The target is a DUF86 domain-containing protein from Fusobacteriaceae.

Target sequence: MSRKWKLRVEDALQSIYYIQEDTKNMTYEDFEDNRLVRQAVERNLEIIGEALNRIPDDIQNKYPKIPWREIIGVRNFVIHQYFQVSQDIEWDIITNDLEGLKEGLIEIKNNELEE

Starting minibinder sequence: SYVPSPLFVRAIKLALEKKDGEELVEMVIEAAEFEFLHNGLEEEYEEFIERFKEALKTGDKEIIKREILN

Co-folded model of the target and the binder:
């Protein structure tokens, strides 16, 4: 039986890809002004948070460079997409966290889920 | 004692780094609303706002940060 959380790693990687593609070449002002991109980003951040939350605690503890608590908790902010804090935090995560998270998830996939 | 969420701490640090004046006040208040009011912590919200208002009088972002995150 495959590990169900292996699929969650792939879900998170796919959602990171979508966010990065949707926001490449954007400034923060572009992001503020584009409601459809913000909705897509917010949905993908929720998917990432749910996926990370289903990764076992013992795996999370092996990869402390990943900001598990921050990313898992992001949905508290994305529920309120009309608040400035939500947009500022979303942009901060996009620009400062997602690439490192992607690298960490690829590491988990290679080290924990293969063979 | 209350331990603030990692995202609240991050929001406050971001506000202090990137905002000034009314924008700083607005962002800190919004973050406190998410952290306290939306979780039913009205007394904690009011206490936080009082500390923030008092710290704002100093005009010193490092003092403000210390007073509202400690």
């Amino acid at each position: 039986m495959s590990r169900k959380w292996k699929l969650r790693v792939e879900d998170a990687l796919q959602s990171i890809y979508y966010i990065q593609e949707d926001t490449k070449n954007m400034t923060y002002e572009d992001f503020e002004d584009n409601r459809l991109v913000r909705q897509a980003v917010e949905r993908n951040l929720e998917i990432i948070g749910e996926a990370l939350n289903r990764i076992p605690d013992d795996i999370q503890n092996k990869y402390p460079k990943i900001p598990w608590r921050e990313i898992i908790g992001v949905r508290n902010f994305v529920i309120h997409q009309y608040f400035q804090v939500s947009q500022d935090i979303e942009w901060d995560i996009i620009t400062n966290d997602l690439e490192g998270l992607k690298e960490g998830l690829i590491e988990i996939k290679n080290n924990e889920l293969e063979e | 004692s209350y331990v603030p969420s990692p995202l609240f701490v991050r929001a406050i640090k971001l506000a202090l780094e990137k905002k000034d004046g009314e924008e700083l006040v607005e962002m800190v208040i919004e973050a406190a609303e998410f952290e306290f009011l939306h979780n039913g912590l009205e007394e904690e919200y009011e206490e936080f706002i009082e500390r923030f208002k008092e710290a704002l009088k100093t005009g010193d972002k490092e003092i403000i940060k210390r007073e509202i995150l400690n």

All structures and binding effects described here are computed rather than measured, and they may be mistaken.

The first step introduces R10Y+A11V into helix 1 of the binder, and the result is a predicted decline in binding. In the starting design, R10 forms salt bridges with the target's D92 and D97, and A11 rests against target I89. Tyrosine cannot supply that positive charge, and valine needs more room than alanine. Either could matter, but the variant has no reliable modelled position on the target. The starting design remains the current lead.

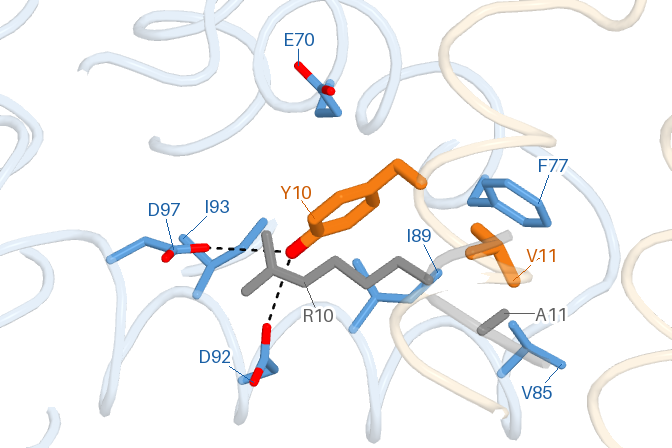
R10Y+A11V near target D92, D97 and I89, with old side chains in gray, new ones in orange and target residues in blue, as in all close-ups. In every panel, a dashed line is a polar contact in that particular model; the text counts only contacts that most of the models share.

With one mutation in each of helices 1 and 2, L7M+E30R leaves predicted binding about as it is. Binder L7 lies against target E70, G73, V74 and F77, while binder E30 touches F83 and hydrogen-bonds to the backbone of Q84 and V85. Methionine keeps a hydrophobic side chain, whereas arginine reverses a charge. The variant's placement is uncertain, so contacts cannot explain the level result, and neither mutation is kept.

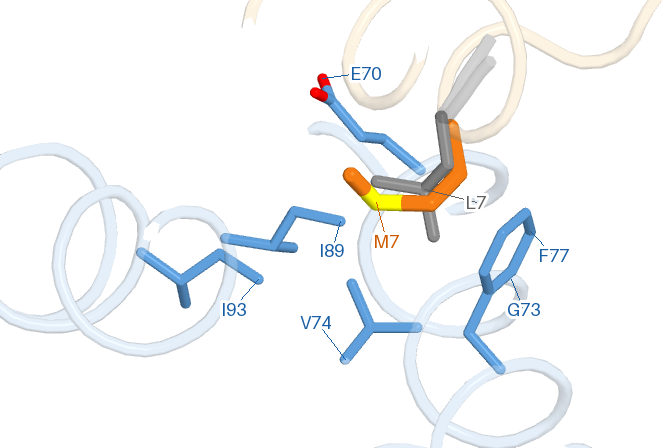
L7M beside target E70, G73, V74 and F77.

For the E30Q+H38F variant, predicted affinity relative to the current lead stays roughly level. Binder Q30 lies against target Y82 and V85, without the backbone hydrogen bonds that glutamate made. At the binder's position 38, histidine's contact with target H80 gives way to a faint one between phenylalanine and Y82. The helix 2 contacts are rearranged with no evident benefit, and the lead is unchanged.

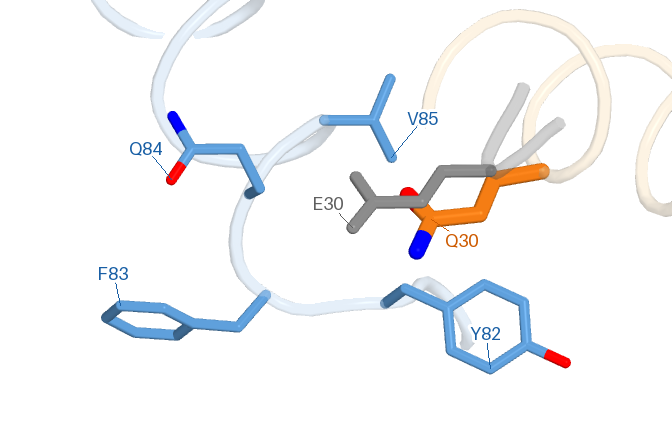
E30Q with target Y82, F83, Q84 and V85.

Introducing P6E+E30Q brings a decline in predicted binding, and the complex cannot be modelled with confidence. Binder P6 sits against target R69 and E70, where glutamate would meet a like charge as well as an opposite one. It also gives up proline's rigidity at the start of helix 1. Since E30Q was tolerated in the previous pair, P6E is the likelier cause. Both are dropped.

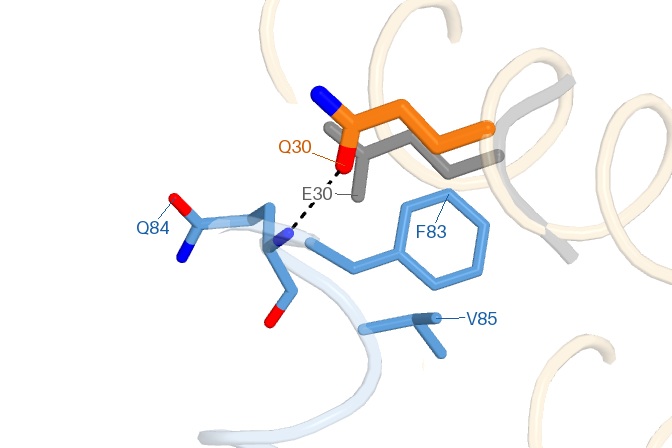
E30Q next to target F83, Q84 and V85.

In the binder's connecting loop and helix 2, K19R+M27N greatly strengthens predicted binding. K19 formed a salt bridge with target D88 alone; R19 keeps it, adds one with target E32, and hydrogen-bonds to Q84. Arginine's broad guanidinium group is well suited to engaging several partners at once. Binder M27 simply lay against target V85 and D88, whereas N27 stays beside V85 and hydrogen-bonds to Q84. Elsewhere, binder F8 gains contact with target F77, and binder E30 loses its bond to the Q84 backbone. The richer polar network plausibly explains the gain, although the two contributions cannot be separated. This variant becomes the current lead.

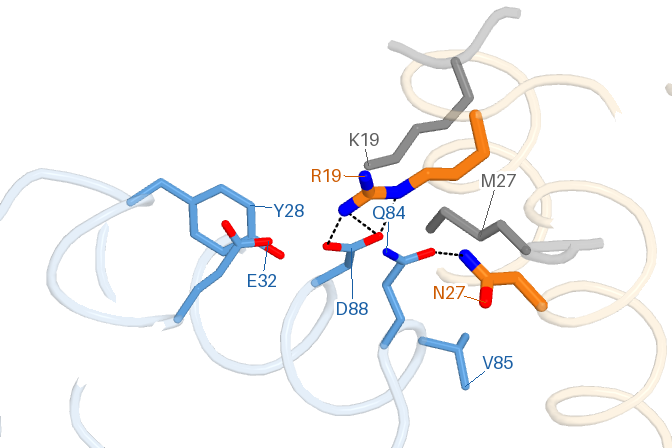
K19R+M27N among target E32, Q84, V85 and D88.

For R10K+A11V+N27L, predicted affinity falls far below that of the current lead, and no dependable binding arrangement emerges. Lysine keeps the charge of binder R10 but may not span target D92 and D97 as arginine does. Valine adds bulk where binder A11 fits against target F77 and I89, and leucine cannot make the hydrogen bond from binder N27 to target Q84. Any of these could contribute, and none is retained.

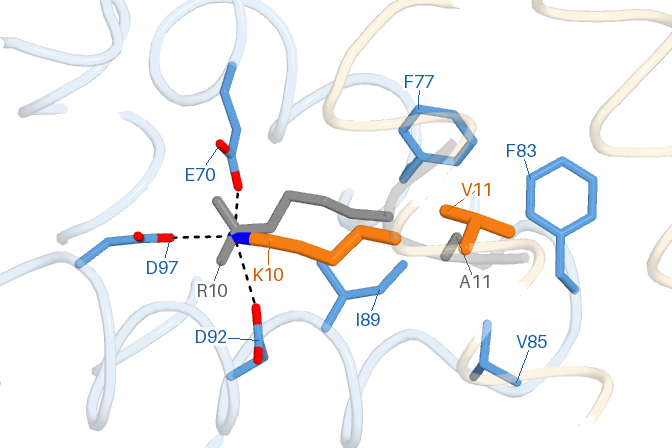
R10K+A11V facing target F77, I89, D92 and D97.

The next step introduces R10K+K18A+E30I and yields a steep predicted decline in binding. The variant's position on the target is unresolved. In the lead, binder K18 only grazes target Y28 and D88, and binder E30 rests against F83, so these two have relatively little contact to lose. Suspicion therefore falls on R10K, which recurs here and alters the partner of target D92 and D97, though it is not tested alone. The lead stands.

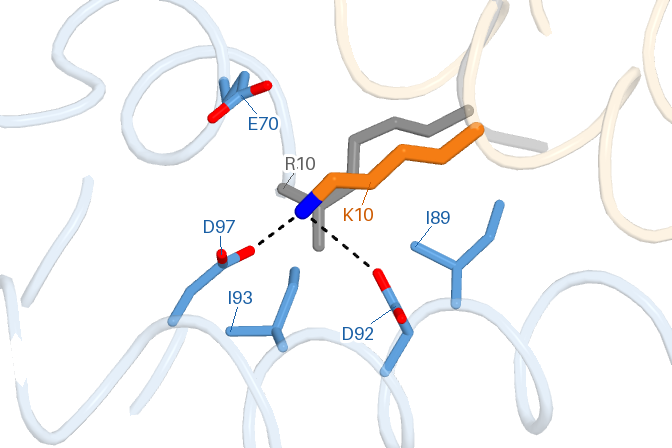
R10K near target E70, D92 and D97.

Within helix 2 of the binder, E23D+N27S weakens predicted binding. Both shorter residues still hydrogen-bond to target Q84, D23 now doing so through the backbone. However, S27 loses the close fit that asparagine had against Q84 and V85. Farther away, binder F8 leaves target F77, and binder F34 leaves F83 and V85. Hydrogen bonding to Q84 thus seems insufficient if the surrounding fit loosens, and the pair is discarded.

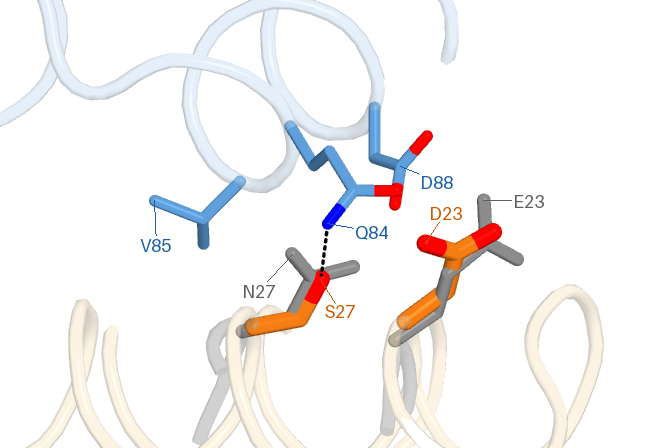
E23D+N27S with target Q84, V85 and D88.

For the A11G+R19K+E30Q variant, predicted affinity drops sharply relative to the current lead. Binder K19 keeps the salt bridge to target D88 but loses arginine's links to E32 and Q84. Without alanine's methyl group, binder G11 leaves target F77 and only skims V85 and I89; glycine also tends to destabilize helices. Q30 touches target F83 as glutamate did. The binder's L7 and F8 also lose contact with target I89 and F77, respectively, and its N27 no longer hydrogen-bonds to Q84. The losses point to positions 11 and 19, and the lead is retained.

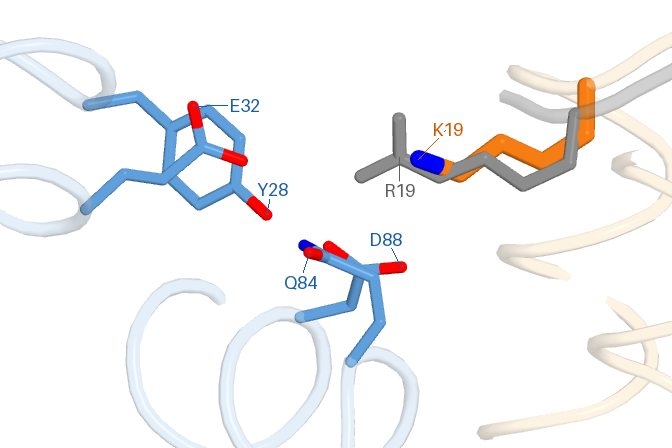
R19K near target E32, Q84 and D88.

Introducing A11D+E23S produces a large decline in predicted binding, with no trustworthy model of the complex. Aspartate would place a charge where binder A11 meets the hydrophobic F77 and I89 of the target, which is usually costly. Serine may also be too short to preserve the hydrogen bond from binder E23 to target Q84. Neither mutation is carried forward.

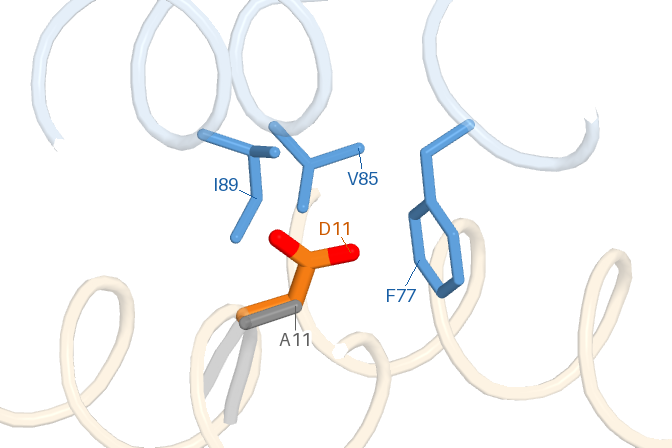
A11D, laid onto the earlier design's pose, beside target F77, V85 and I89.

Along the binder's helix 2, E30Q+F34V strengthens predicted binding. Q30 keeps the contact with target F83 and restores a hydrogen bond to the Q84 backbone. The smaller V34 gives up phenylalanine's contacts with target H80 and V85, keeps F77 and F83, and adds N76. A compact hydrophobic side chain may let the helix settle better here. Earlier variants containing E30Q showed no gain, so its value may depend on its neighbours, or valine may supply the benefit. Both mutations enter the current lead.

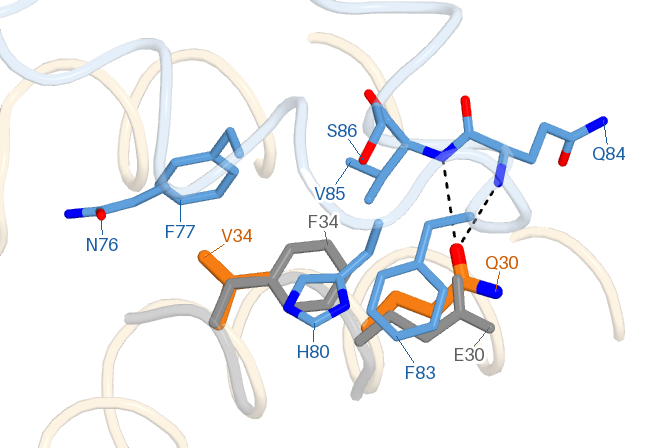
E30Q+F34V against target N76, F77, F83 and Q84.

For R10G+E33P, predicted affinity is far lower than for the current lead, and the binder cannot be placed reliably. Glycine removes the side chain through which binder R10 pairs with target D92 and D97. Binder E33 makes only marginal contact with target F83, but proline in its place is likely to distort helix 2. Lost salt bridges and a damaged fold are both plausible causes. The lead is unchanged.

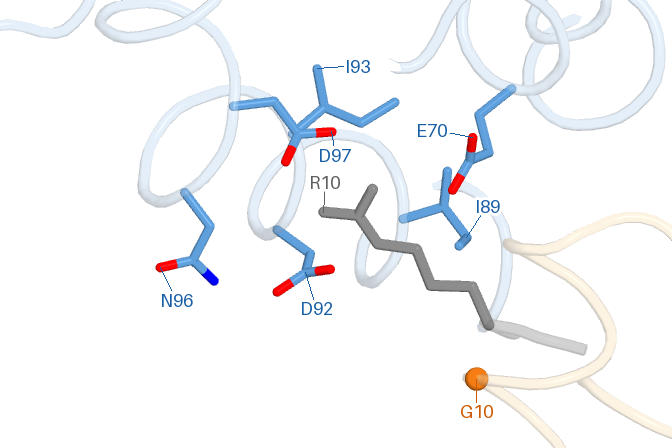
R10G, laid onto the earlier design's pose, near target E70, D92 and D97.

Introducing P6F+L14N leads to a predicted decline in binding. Despite its size, binder F6 touches only target E70, where proline also reached R69. Binder L14 lay across target D88, I89 and D92, while the polar N14 retains only D88. Both positions lose contact, and leucine's nonpolar cover over I89 may be a particular loss. The pair is set aside.

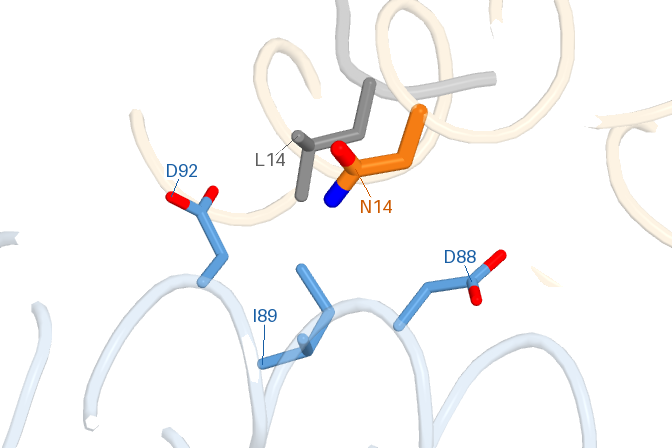
L14N beside target D88, I89 and D92.

Placed together in the binder's helix 2, N27S+A31I+E35P greatly weakens predicted binding. S27 loses asparagine's hydrogen bond to target Q84 and scarcely reaches V85. Binder I31 meets V85 more fully than alanine did, and binder P35 touches target H80, where glutamate had no steady contact. These additions do not compensate, perhaps because proline strains the helix while serine again fits less closely than asparagine. The lead stays in place.

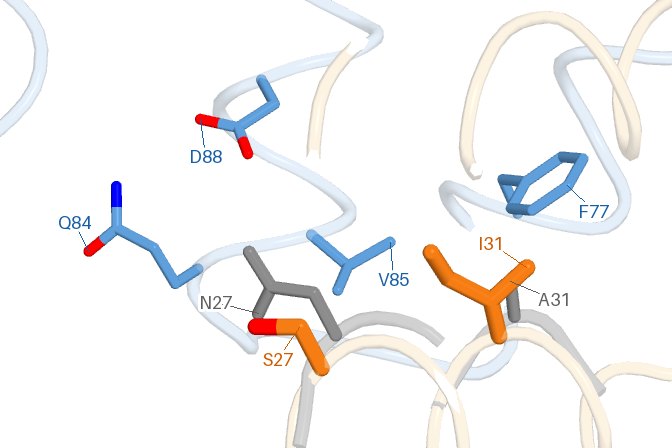
N27S+A31I with target F77, Q84, V85 and D88.

For the P4Y+L7M+K18W variant, predicted affinity rises well above that of the current lead. The clearest change is at the end of helix 1, where binder K18 only brushed target Y28 and D88, and W18 now lies against Y28, D88, W91 and D92. A broad indole ring suits this partly aromatic surface. Binder M7 keeps leucine's contacts with target E70, V74, F77 and I89, and position 4 has no persistent contact before or after. Binder E23 and E26 also settle against target Q84, with the E23 hydrogen bond shifting to the backbone. The contacts suggest tryptophan as the main contributor, though it is not isolated. All three mutations join the current lead.

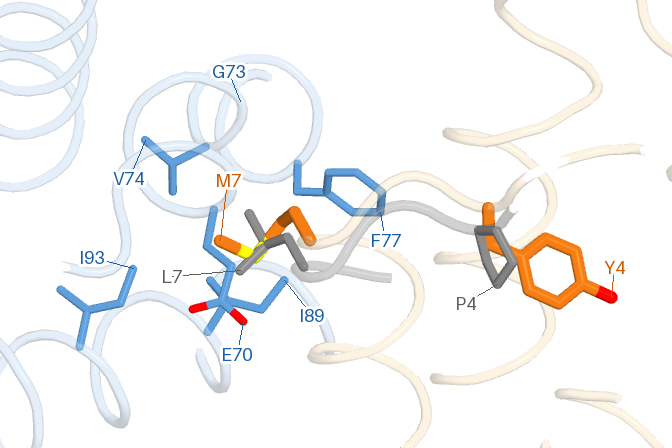
P4Y+L7M, with target E70, V74, F77 and I89 drawn.

Introducing R10Q+E26V+E35K causes a pronounced decline in predicted binding and leaves the complex poorly defined. In the lead, binder R10 forms salt bridges with target E70 as well as D92 and D97, and neutral glutamine cannot replace them. Binder E26 rests against target Q84, and binder E35 has only slight contact with F77. The lost arginine is the most obvious explanation, consistent with every earlier variant that replaces it. None of the mutations is kept.

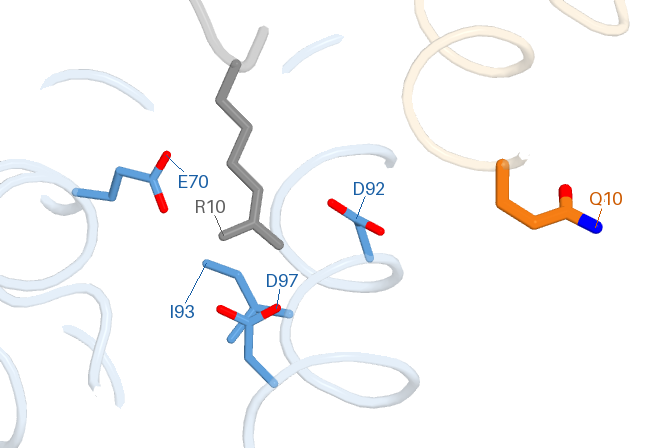
R10Q, laid onto the earlier design's pose, facing target E70, D92 and D97.

Spread over the binder's N-terminal loop and helix 2, S5L+E23V+E35R greatly weakens predicted binding. No convincing placement is found. Binder S5 and E35 only graze target F77, so their contacts explain little, although a serine just before a helix often caps it in a way leucine cannot. Valine may also disturb the fit and backbone hydrogen bond between binder E23 and target Q84. The lead is retained.

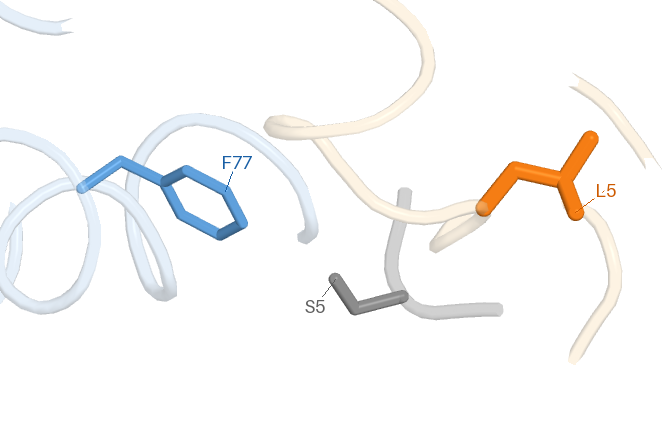
S5L, laid onto the earlier design's pose, near target F77.

For S5I+W18Y, predicted affinity falls steeply relative to the current lead, again without a dependable model of the complex. Tyrosine is aromatic but smaller than tryptophan, and may cover less of target Y28, D88, W91 and D92. Binder S5 is also replaced by a hydrophobic residue, as in the previous step, so the loss cannot be assigned to position 18 alone. Both mutations are dropped.

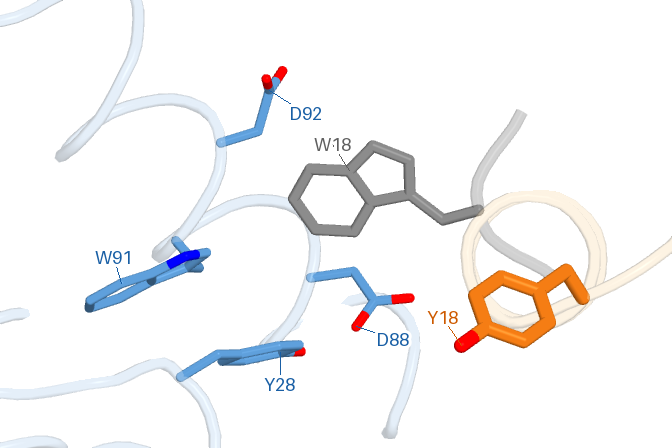
W18Y, laid onto the earlier design's pose, beside target Y28, D88, W91 and D92.

Introducing P6R+F8L gives a large predicted decline in binding, and the binder's placement is uncertain. Arginine could pair with target E70, but it also brings a like charge near R69 and lacks the rigidity of binder P6. Leucine removes the aromatic ring that binder F8 sets against target F77. Either change may unsettle the start of helix 1, and the lead is unchanged.

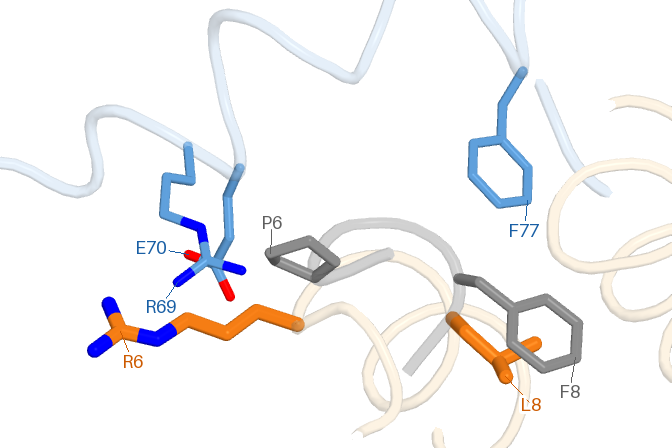
P6R+F8L with target R69, E70 and F77.

The best design overall carries P4Y+L7M+K18W+K19R+M27N+E30Q+F34V. It is predicted to bind far better than the starting design, and its interface is modelled with confidence.

Final minibinder sequence: SYVYSPMFVRAIKLALEWRDGEELVENVIQAAEVEFLHNGLEEEYEEFIERFKEALKTGDKEIIKREILN

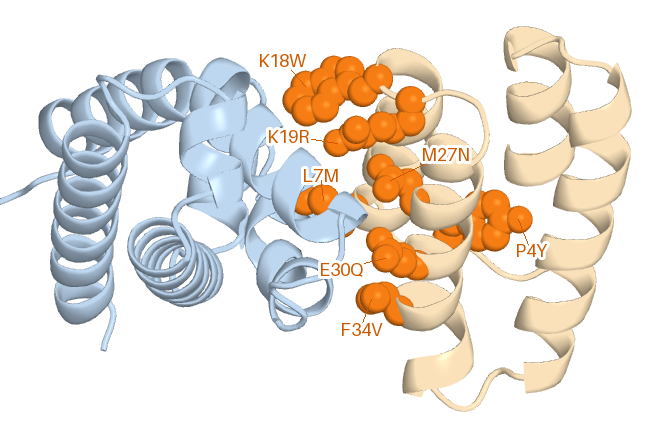
The whole final complex, with the target in pale blue, the binder in pale orange and side chains that differ from the start as orange spheres.

For this target, the predictions favor arginine at binder position 10, facing target E70, D92 and D97, and at position 19, between target E32 and D88. They favor a hydrophobic helix 1 face over target V74, F77 and I89, made of methionine or leucine at 7, phenylalanine at 8, a small alanine at 11 and leucine at 14. Proline at 6 suits target R69 and E70, and tryptophan at 18 suits Y28 and W91. On helix 2, they favor polar side chains around target Q84 and V85, namely glutamate at 23, asparagine at 27 and glutamine at 30, followed by a compact valine at 34 against target F77 and F83.

The predictions disfavor replacing either arginine, even with lysine, as well as adding bulk or charge at binder position 11 or reducing it to glycine. They also argue against serine or leucine at 27, hydrophobic replacements for S5, loss of P6, and proline within helix 2. Every step combines mutations, so these single-position preferences remain inferences.